Mutational analysis of a minibinder against a luciferase-like monooxygenase

The site on this target, a luciferase-like monooxygenase family protein from Actinomycetes, poses a mixed chemical problem. Its strands present aromatic and aliphatic side chains together with backbone groups available for hydrogen bonding, and polar and charged residues lie among and beside them. A binder has to cover the nonpolar surface without leaving buried polar groups unpaired.

Target sequence: MGESKLNRYGVWKGGPVTPEQARTIEDLGYGSVWVGGVFTADLAYVEPLLAVTENLTVASGIVNIWTSPVDEIAAAFHRIEAAYPGRFLLGVGAGHPEASAEYRKPYDALVEYLDGLDAAGVPKERRVLAALGPRC

Starting binder, 82 residues: SNMNFEIVGFQRLVDADGDIIAFLTLRFPDGDIVNFLEILEPSEDAPDDPDIVPMAWSSDTDELVRLSDEDVEEIIEWVEEQ

Modelled complex:
Amino acid sequence: MGESKLNRYGVWKGGPVTPEQARTIEDLGYGSVWVGGVFTADLAYVEPLLAVTENLTVASGIVNIWTSPVDEIAAAFHRIEAAYPGRFLLGVGAGHPEASAEYRKPYDALVEYLDGLDAAGVPKERRVLAALGPRC
Amino acid sequence: SNMNFEIVGFQRLVDADGDIIAFLTLRFPDGDIVNFLEILEPSEDAPDDPDIVPMAWSSDTDELVRLSDEDVEEIIEWVEEQ
């Protein structure tokens, strides 16, 4: 039913989500699950979660632009979209301060990454961006 | 601004509509770490649903748990100050 008040909300996990957990999240009425700790650009964790749910949106929370080549991510997006239209959101960001990257370099890198997604046909409305700007 | 837990991780995301999503990682005095999602409306005049979801993911038990209303209120206040 489209009237669950939880449907507009999601759950974020900073680690792997099992298919059983995805079903539980959907059964509770949530509309989305956001998966952190993504280490491979093929996003292979996504389809197993979508296969066991009917309406749940799966989202990356987040893909790290430094470790996930844009062409591989775009290919994964289109693979998932073809099988499960409208059920994946691509969260991306420049997340790791491990290297002391210069302030402007992370911003420029993110812009270049987004240009790559544009060129590969990943719709802007299917992306969620980690904020670079204000102090946290 | 008086919290019975420590915020040890915070990530702000913005979707295509300009809405803000916050991922938080919390540490409680007993050592439990809880992952949390908040969706913040960009306008304070959005009367439909200003409430935040009280459920979070416990890394200690690998299960969803309910945060107390008091903890949720303090999280909201903390996030709004960022």

All structures and outcomes described here are computed predictions, not experimental measurements. Each trial mutates the reference, meaning the best design so far, and is compared with it. Target residues are marked as such, and all others belong to the binder.

At the start, R12 and V14 in the first strand pair with the backbone of target A131 and L129. L13 lies against target I62 and V128, while F23 and L37 meet target W12 and W34. Further along, W57 and D62 contact target K13 and Q21.

Trial 1 combines V53L, W57Q and Q82L, and computed binding goes down sharply. In the reference, W57 of the fourth strand lies against target V11, K13, Q21 and I25, whereas the two loop residues make little or no contact. The variant cannot be placed reliably. Loss of the broad indole surface is the likeliest cause, although it is not tested alone.

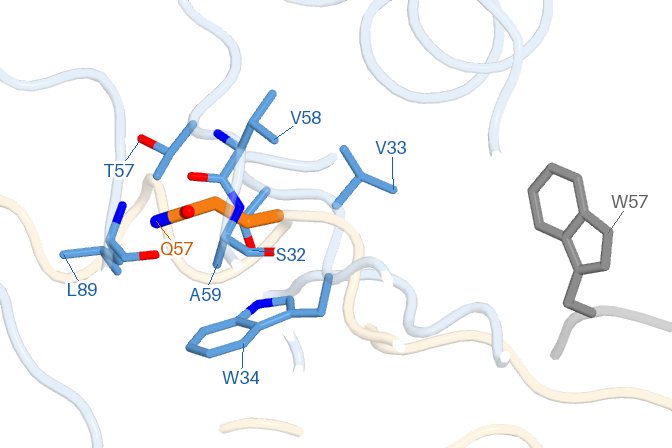
W57Q, with the variant laid onto the earlier pose near target V33, W34 and V58; the old side chain is gray, the new one orange and the target residues blue. Each close-up shows one of several predicted models, with close polar atoms joined by dashes; the description keeps to bonds found in a majority of the models.

Trial 2 introduces D15N, I39A and E41L, and predicted binding is improved. In the first strand, D15 rests against target V128, whereas N15 hydrogen bonds to the backbone of target S4. A39 gives up the contact of I39 with target R8 and Y9, and loop residue L41 grazes target L6 and R8. The new hydrogen bond or the removal of acidic groups may help, but their effects cannot be separated. This design becomes the reference.

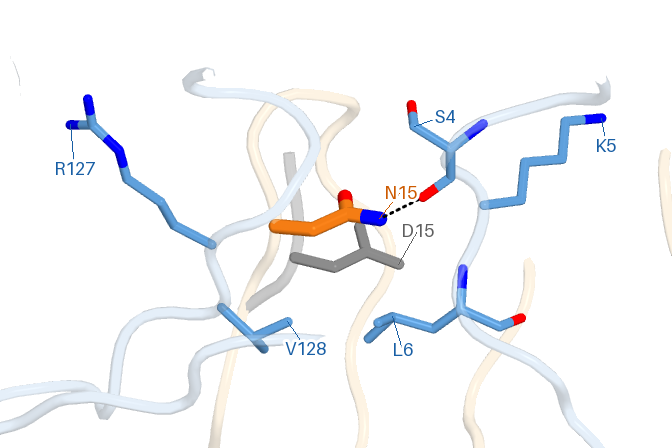
D15N with target S4, L6 and V128.

In trial 3, L41M with L64A is predicted to be severely damaging. L64 in the fifth strand contacts target V11, which alanine no longer reaches, and N35 loses target K13 and G14. Because L41 has only a marginal contact to lose, the shortened side chain at position 64 is the more plausible cause.

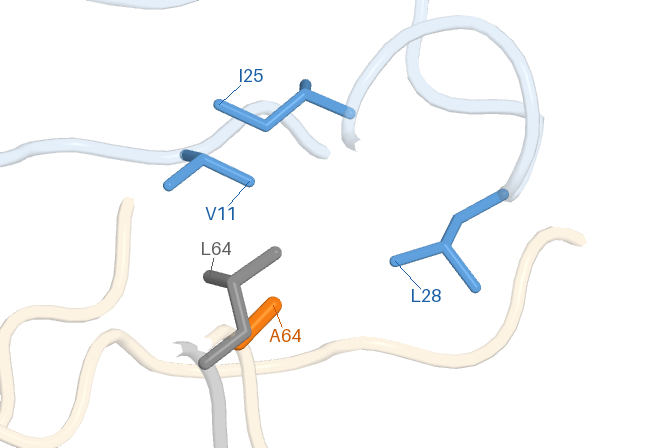
L64A with target V11, I25 and L28.

Trial 4 tests L13R and Q82R, and predicted binding is greatly reduced. L13 occupies a nonpolar patch formed by target I62, V128, L129 and A130, while the terminal Q82 only brushes the target. No dependable pose emerges for the variant, probably because a long, charged arginine is costly to bury in that patch.

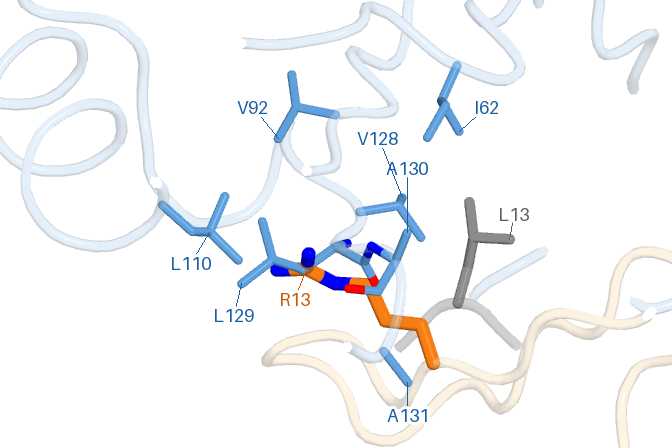
L13R, with the variant laid onto the earlier pose near target I62, V128 and A130.

With V34P, E38F and P42L in trial 5, computed binding goes down. F38 in the third strand gains contact with target Y9, but the binder shifts and N35 leaves target W12 and K13. Positions 34 and 42 make no lasting contact before or after. Proline lacks a backbone amide hydrogen, so P34 may disturb the strand that carries N35.

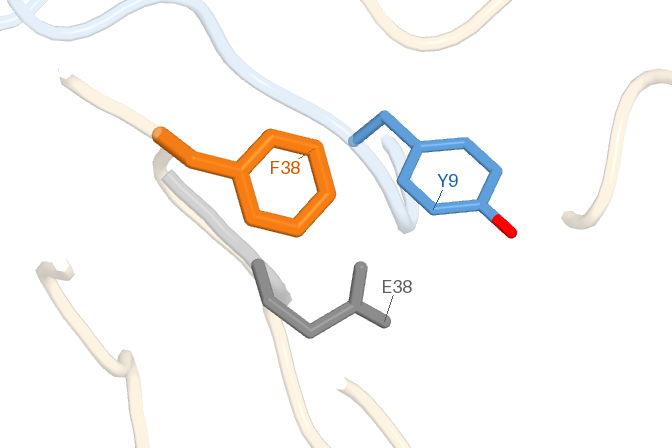
E38F beside target Y9, with the old binder laid onto the new pose.

Trial 6 brings together L13I, N15Y and N35Q, which lower computed binding substantially. I13 keeps target I62, V128 and A130 but loses target L129. Y15 retains the hydrogen bond to target S4 and adds contact with target L89 and V128, while Q35 keeps its bond to target G14 but loses target K13. These modest changes do not readily explain so large a drop, though the branching of isoleucine may fit poorly.

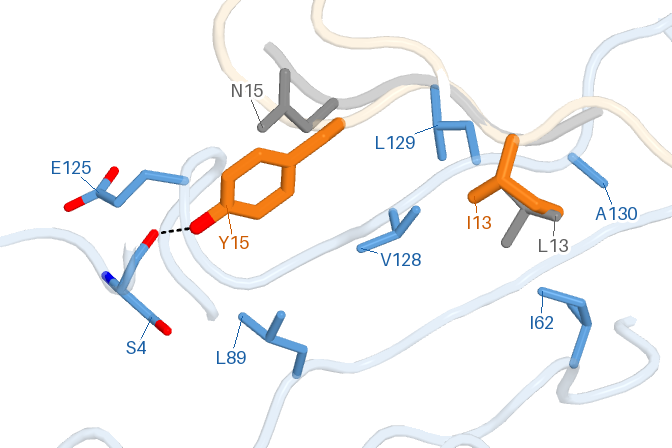
L13I and N15Y with target S4, I62, L89, V128 and L129.

Trial 7 places D19V and I21Y in the second strand, and predicted binding is reduced. Y21 keeps target W34 and also reaches target V128, but V19 loses the contact of D19 with target L6. F23 separates from target G61, and N35 from target K13 and G14, suggesting that the larger ring may displace its neighbours.

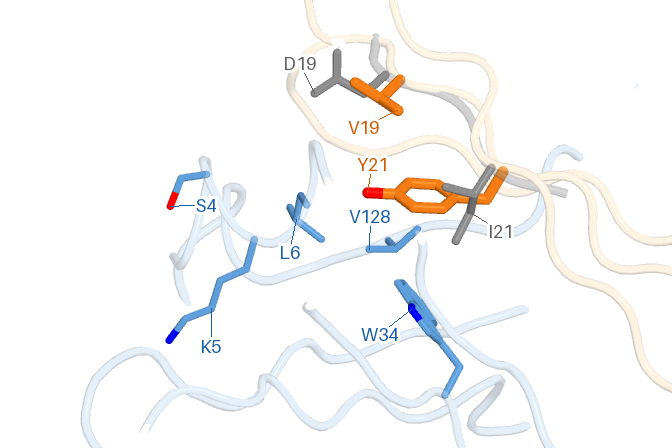
I21Y and D19V with target L6, W34 and V128.

V14I and F23G, in trial 8, are predicted to be strongly damaging. I14 preserves the backbone pairing with target L129. F23 in the second strand spans target W12, W34 and G61, whereas glycine scarcely reaches target W12, and the binder moves. Removing the side chain probably leaves a gap beside the tryptophans and may also loosen the strand.

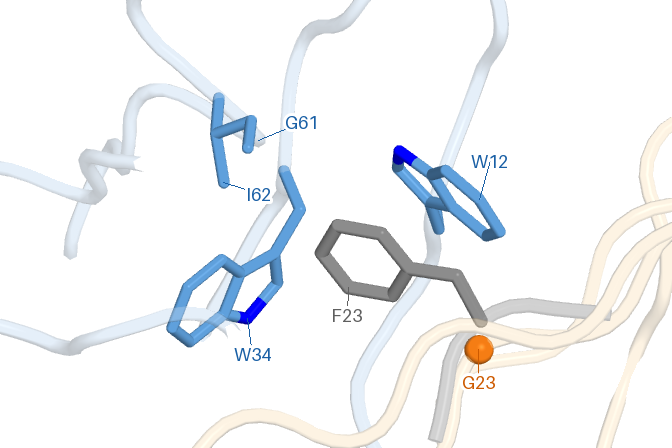
F23G with target W12, W34 and G61.

Trial 9 makes L41N, M55F and E80R, and computed binding falls. In the fourth strand, F55 contacts target Y30 and forms a backbone hydrogen bond to it, as M55 does. The preceding loop lets go, however: I52 loses target Y9 and G29, and V53 its bond to target Y30. N41 and R80 make no stable contact, so the rigid ring may be unsettling that loop.

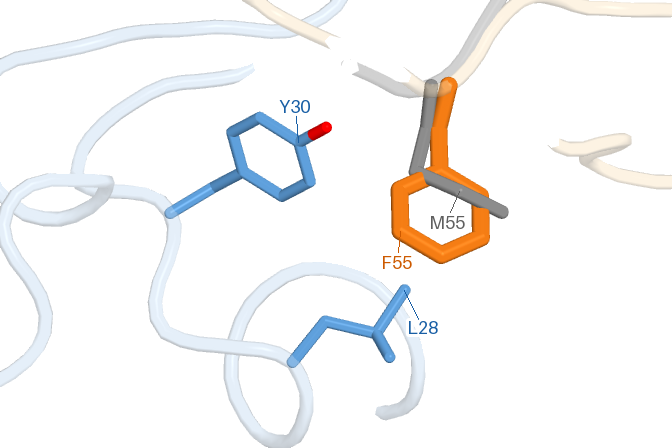
M55F with target L28 and Y30.

For V14F, F23M and L41W in trial 10, predicted binding is reduced. F14 keeps its backbone pairing and adds contact with target A131, M23 holds target W12 and G61 without target W34, and W41 finds no partner. The binder shifts, gaining a salt bridge from E38 to target R8 while N35 loses target K13 and G14. The gains apparently do not repay the losses.

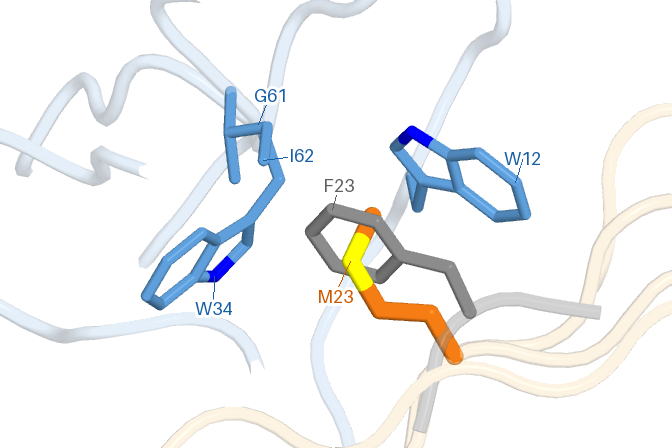
F23M with target W12, W34 and G61.

Trial 11 pairs A39L with D62E, a combination predicted to be damaging. L39 makes no persistent contact. In the fifth strand, E62 keeps the salt bridge to target K13 but loses the hydrogen bonding of D62 to target Q21, and N35 again loses target K13 and G14. The shorter aspartate seems better sized to serve both of its partners.

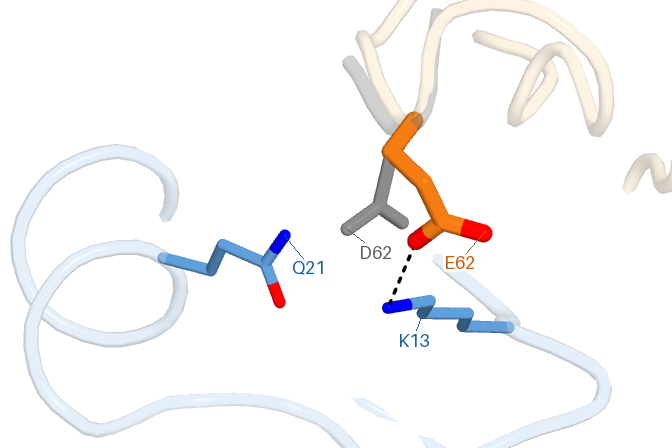
D62E with target K13 and Q21.

In trial 12, F23L and L40P leave predicted binding essentially unchanged. L23 contacts target W12 and G61 but not target W34, and position 40 stays off the interface. Leucine appears to supply enough nonpolar bulk to replace the ring. The trial 2 design remains the reference.

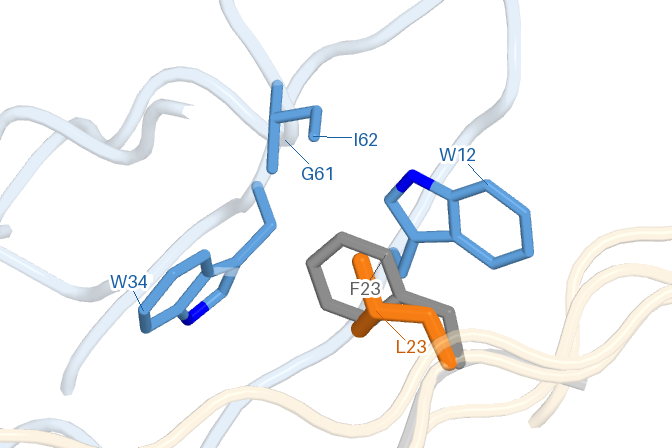
F23L with target W12, W34 and G61.

Trial 13 introduces D17N, D49N and Q82H, and computed binding goes down. All three are loop positions with at most a glancing contact before and none that persists after. F36 and E38 gain contact with target Y9, while N35 loses target K13 and G14. Contacts at the mutated sites do not explain the result.

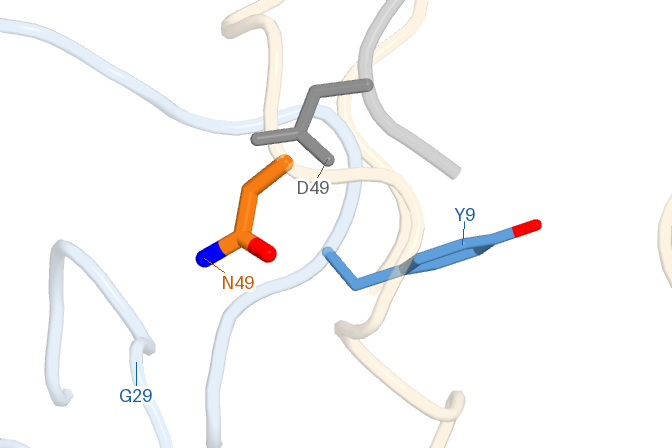
D49N with target Y9 and G29.

Trial 14 combines F23L with V53P and is predicted to be advantageous. L23 again contacts target W12 and G61, and P53 keeps the backbone hydrogen bond of V53 to target Y30. Neither adds a partner. Since F23L is tolerated in trial 12, proline may supply the gain by stiffening its loop, but neither mutation is tested alone. Both are carried into the new reference.

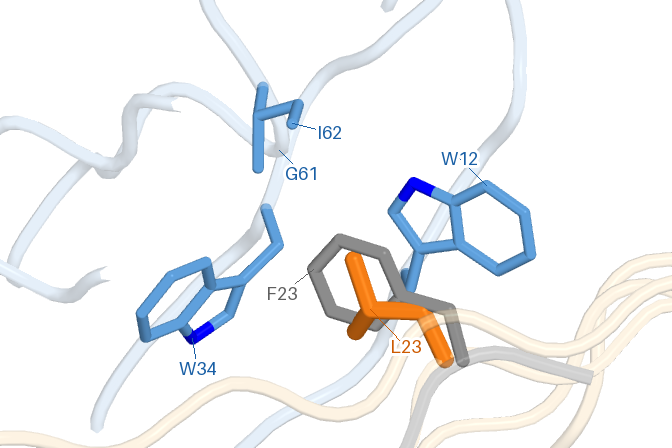
F23L beside target W12, W34, G61 and I62.

S43T and P47E, in trial 15, are predicted to be tolerated, and the reference is retained. Position 43 stays clear of the target. P47 makes a backbone hydrogen bond to target R8, whereas E47 lies against target K5, apparently an even exchange for this loop.

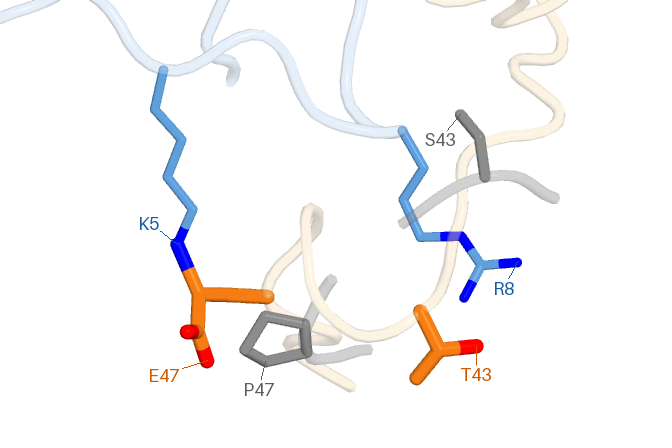
P47E and S43T with target K5 and R8.

Trial 16 tests N2D and S43T, with no appreciable change in computed binding. Neither loop position engages the target before or after, which fits the outcome. The mutations are not carried forward.

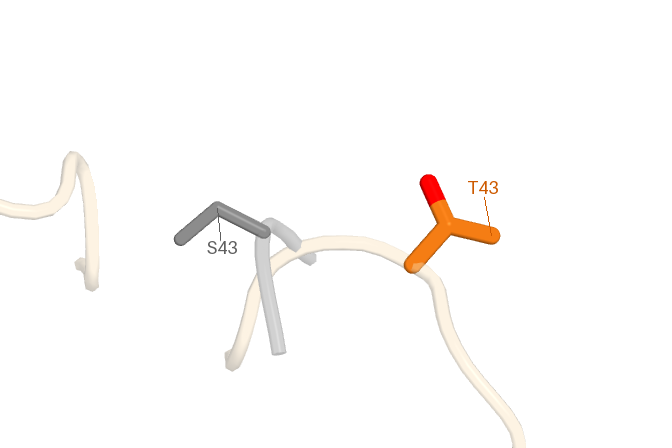
S43T, with the old binder laid onto the new pose and no target residue near enough to draw.

With D49G, P54G and L64E in trial 17, predicted binding is greatly reduced. The glycines remove the contact of D49 with target R8 and the light touch of P54 on target Y30. E64 meets target L28 instead of target V11, and the binder changes position. A more flexible loop and a charge at a nonpolar contact may both contribute, the latter in line with trial 3.

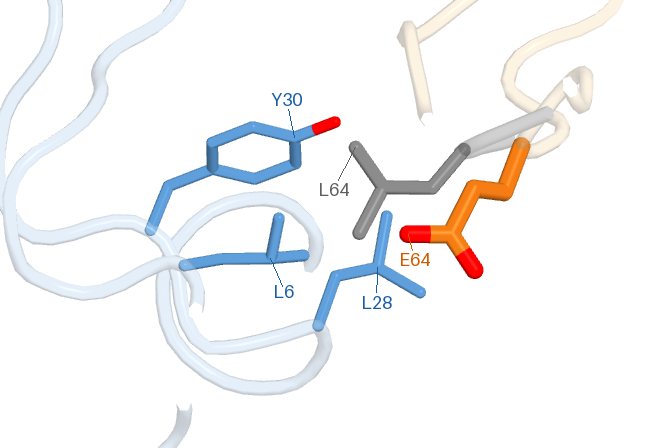
L64E with target L6, L28 and Y30, with the old binder laid onto the new pose.

Trial 18 makes N4D and L37Y, and predicted binding is about the same. Position 4 is off the interface. Like leucine, Y37 in the third strand contacts target G10, V11 and W34, but it exchanges target W12 for target Y9. The site seems to have room for a ring, though the reference stays as it is.

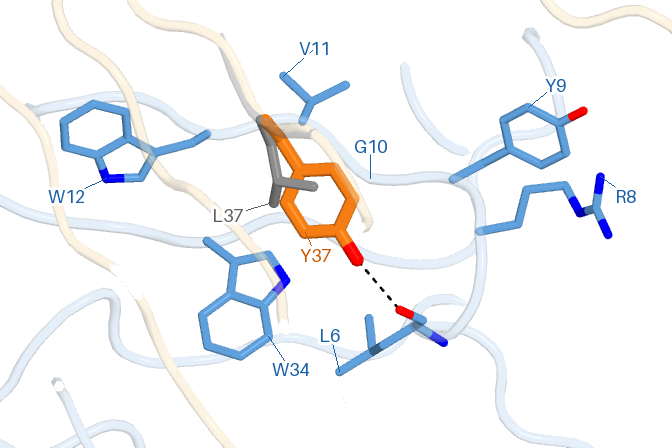
L37Y with target Y9, V11, W12 and W34.

In trial 19, T25K and P42L bring computed binding down. K25 in the second strand lies against target W12, which threonine only skims, and L42 remains without a partner. N35 loses target K13 and G14, and L37 loses target V11. Lysine may crowd the third strand, but P42L also appears in trial 5 and cannot be excluded.

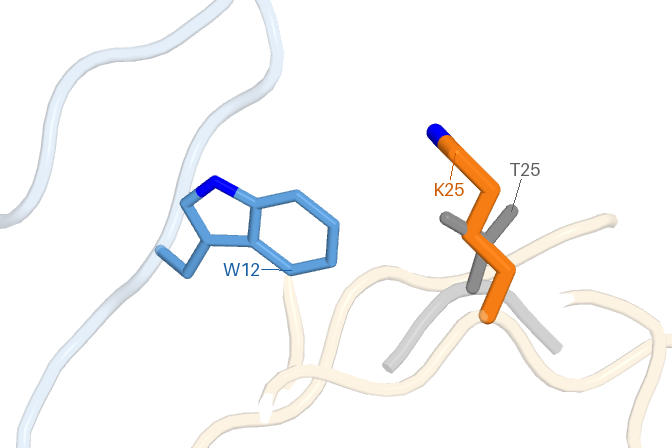
T25K with target W12.

The best design overall is that of trial 14, which carries D15N, F23L, I39A, E41L and V53P. Its predicted binding is greatly improved over the start, and its interface is modelled with confidence.

Final binder sequence: SNMNFEIVGFQRLVNADGDIIALLTLRFPDGDIVNFLEALLPSEDAPDDPDIPPMAWSSDTDELVRLSDEDVEEIIEWVEEQ

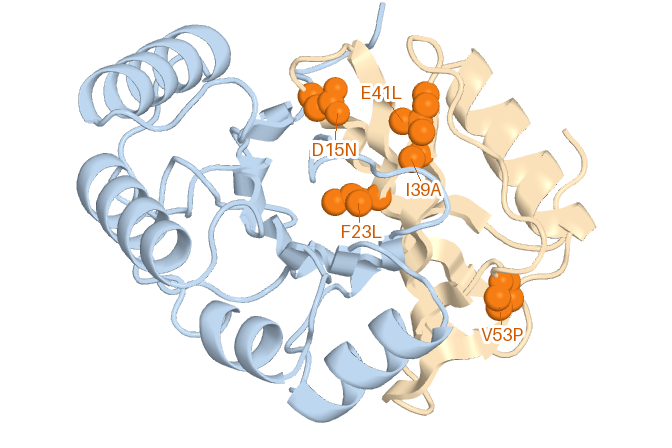
The final complex, with the target pale blue, the binder pale orange and side chains that differ from the start as orange spheres.

The predictions favor a binder that pairs its backbone at positions 12 and 14 with target A131 and L129 and covers the nonpolar surface with well-sized hydrophobic side chains. These are leucine at 13 against target I62 and V128, leucine or phenylalanine at 23 against target W12, leucine or tyrosine at 37 against target W34, tryptophan at 57 against target I25, and leucine at 64 against target V11. Around them, the favored residues are a neutral N15, P53 and M55 at target Y30, D62 between target K13 and Q21, and N35 at target K13 and G14, where contact is lost in many variants with reduced predicted binding.

Because every trial changes several residues, these assignments remain inferences. With that limit, the predictions argue against charge at 13 or 64, against stripping nonpolar bulk from 23, 57 or 64, and against larger side chains at 21, 25, 55 or 62 that come at the expense of existing contacts.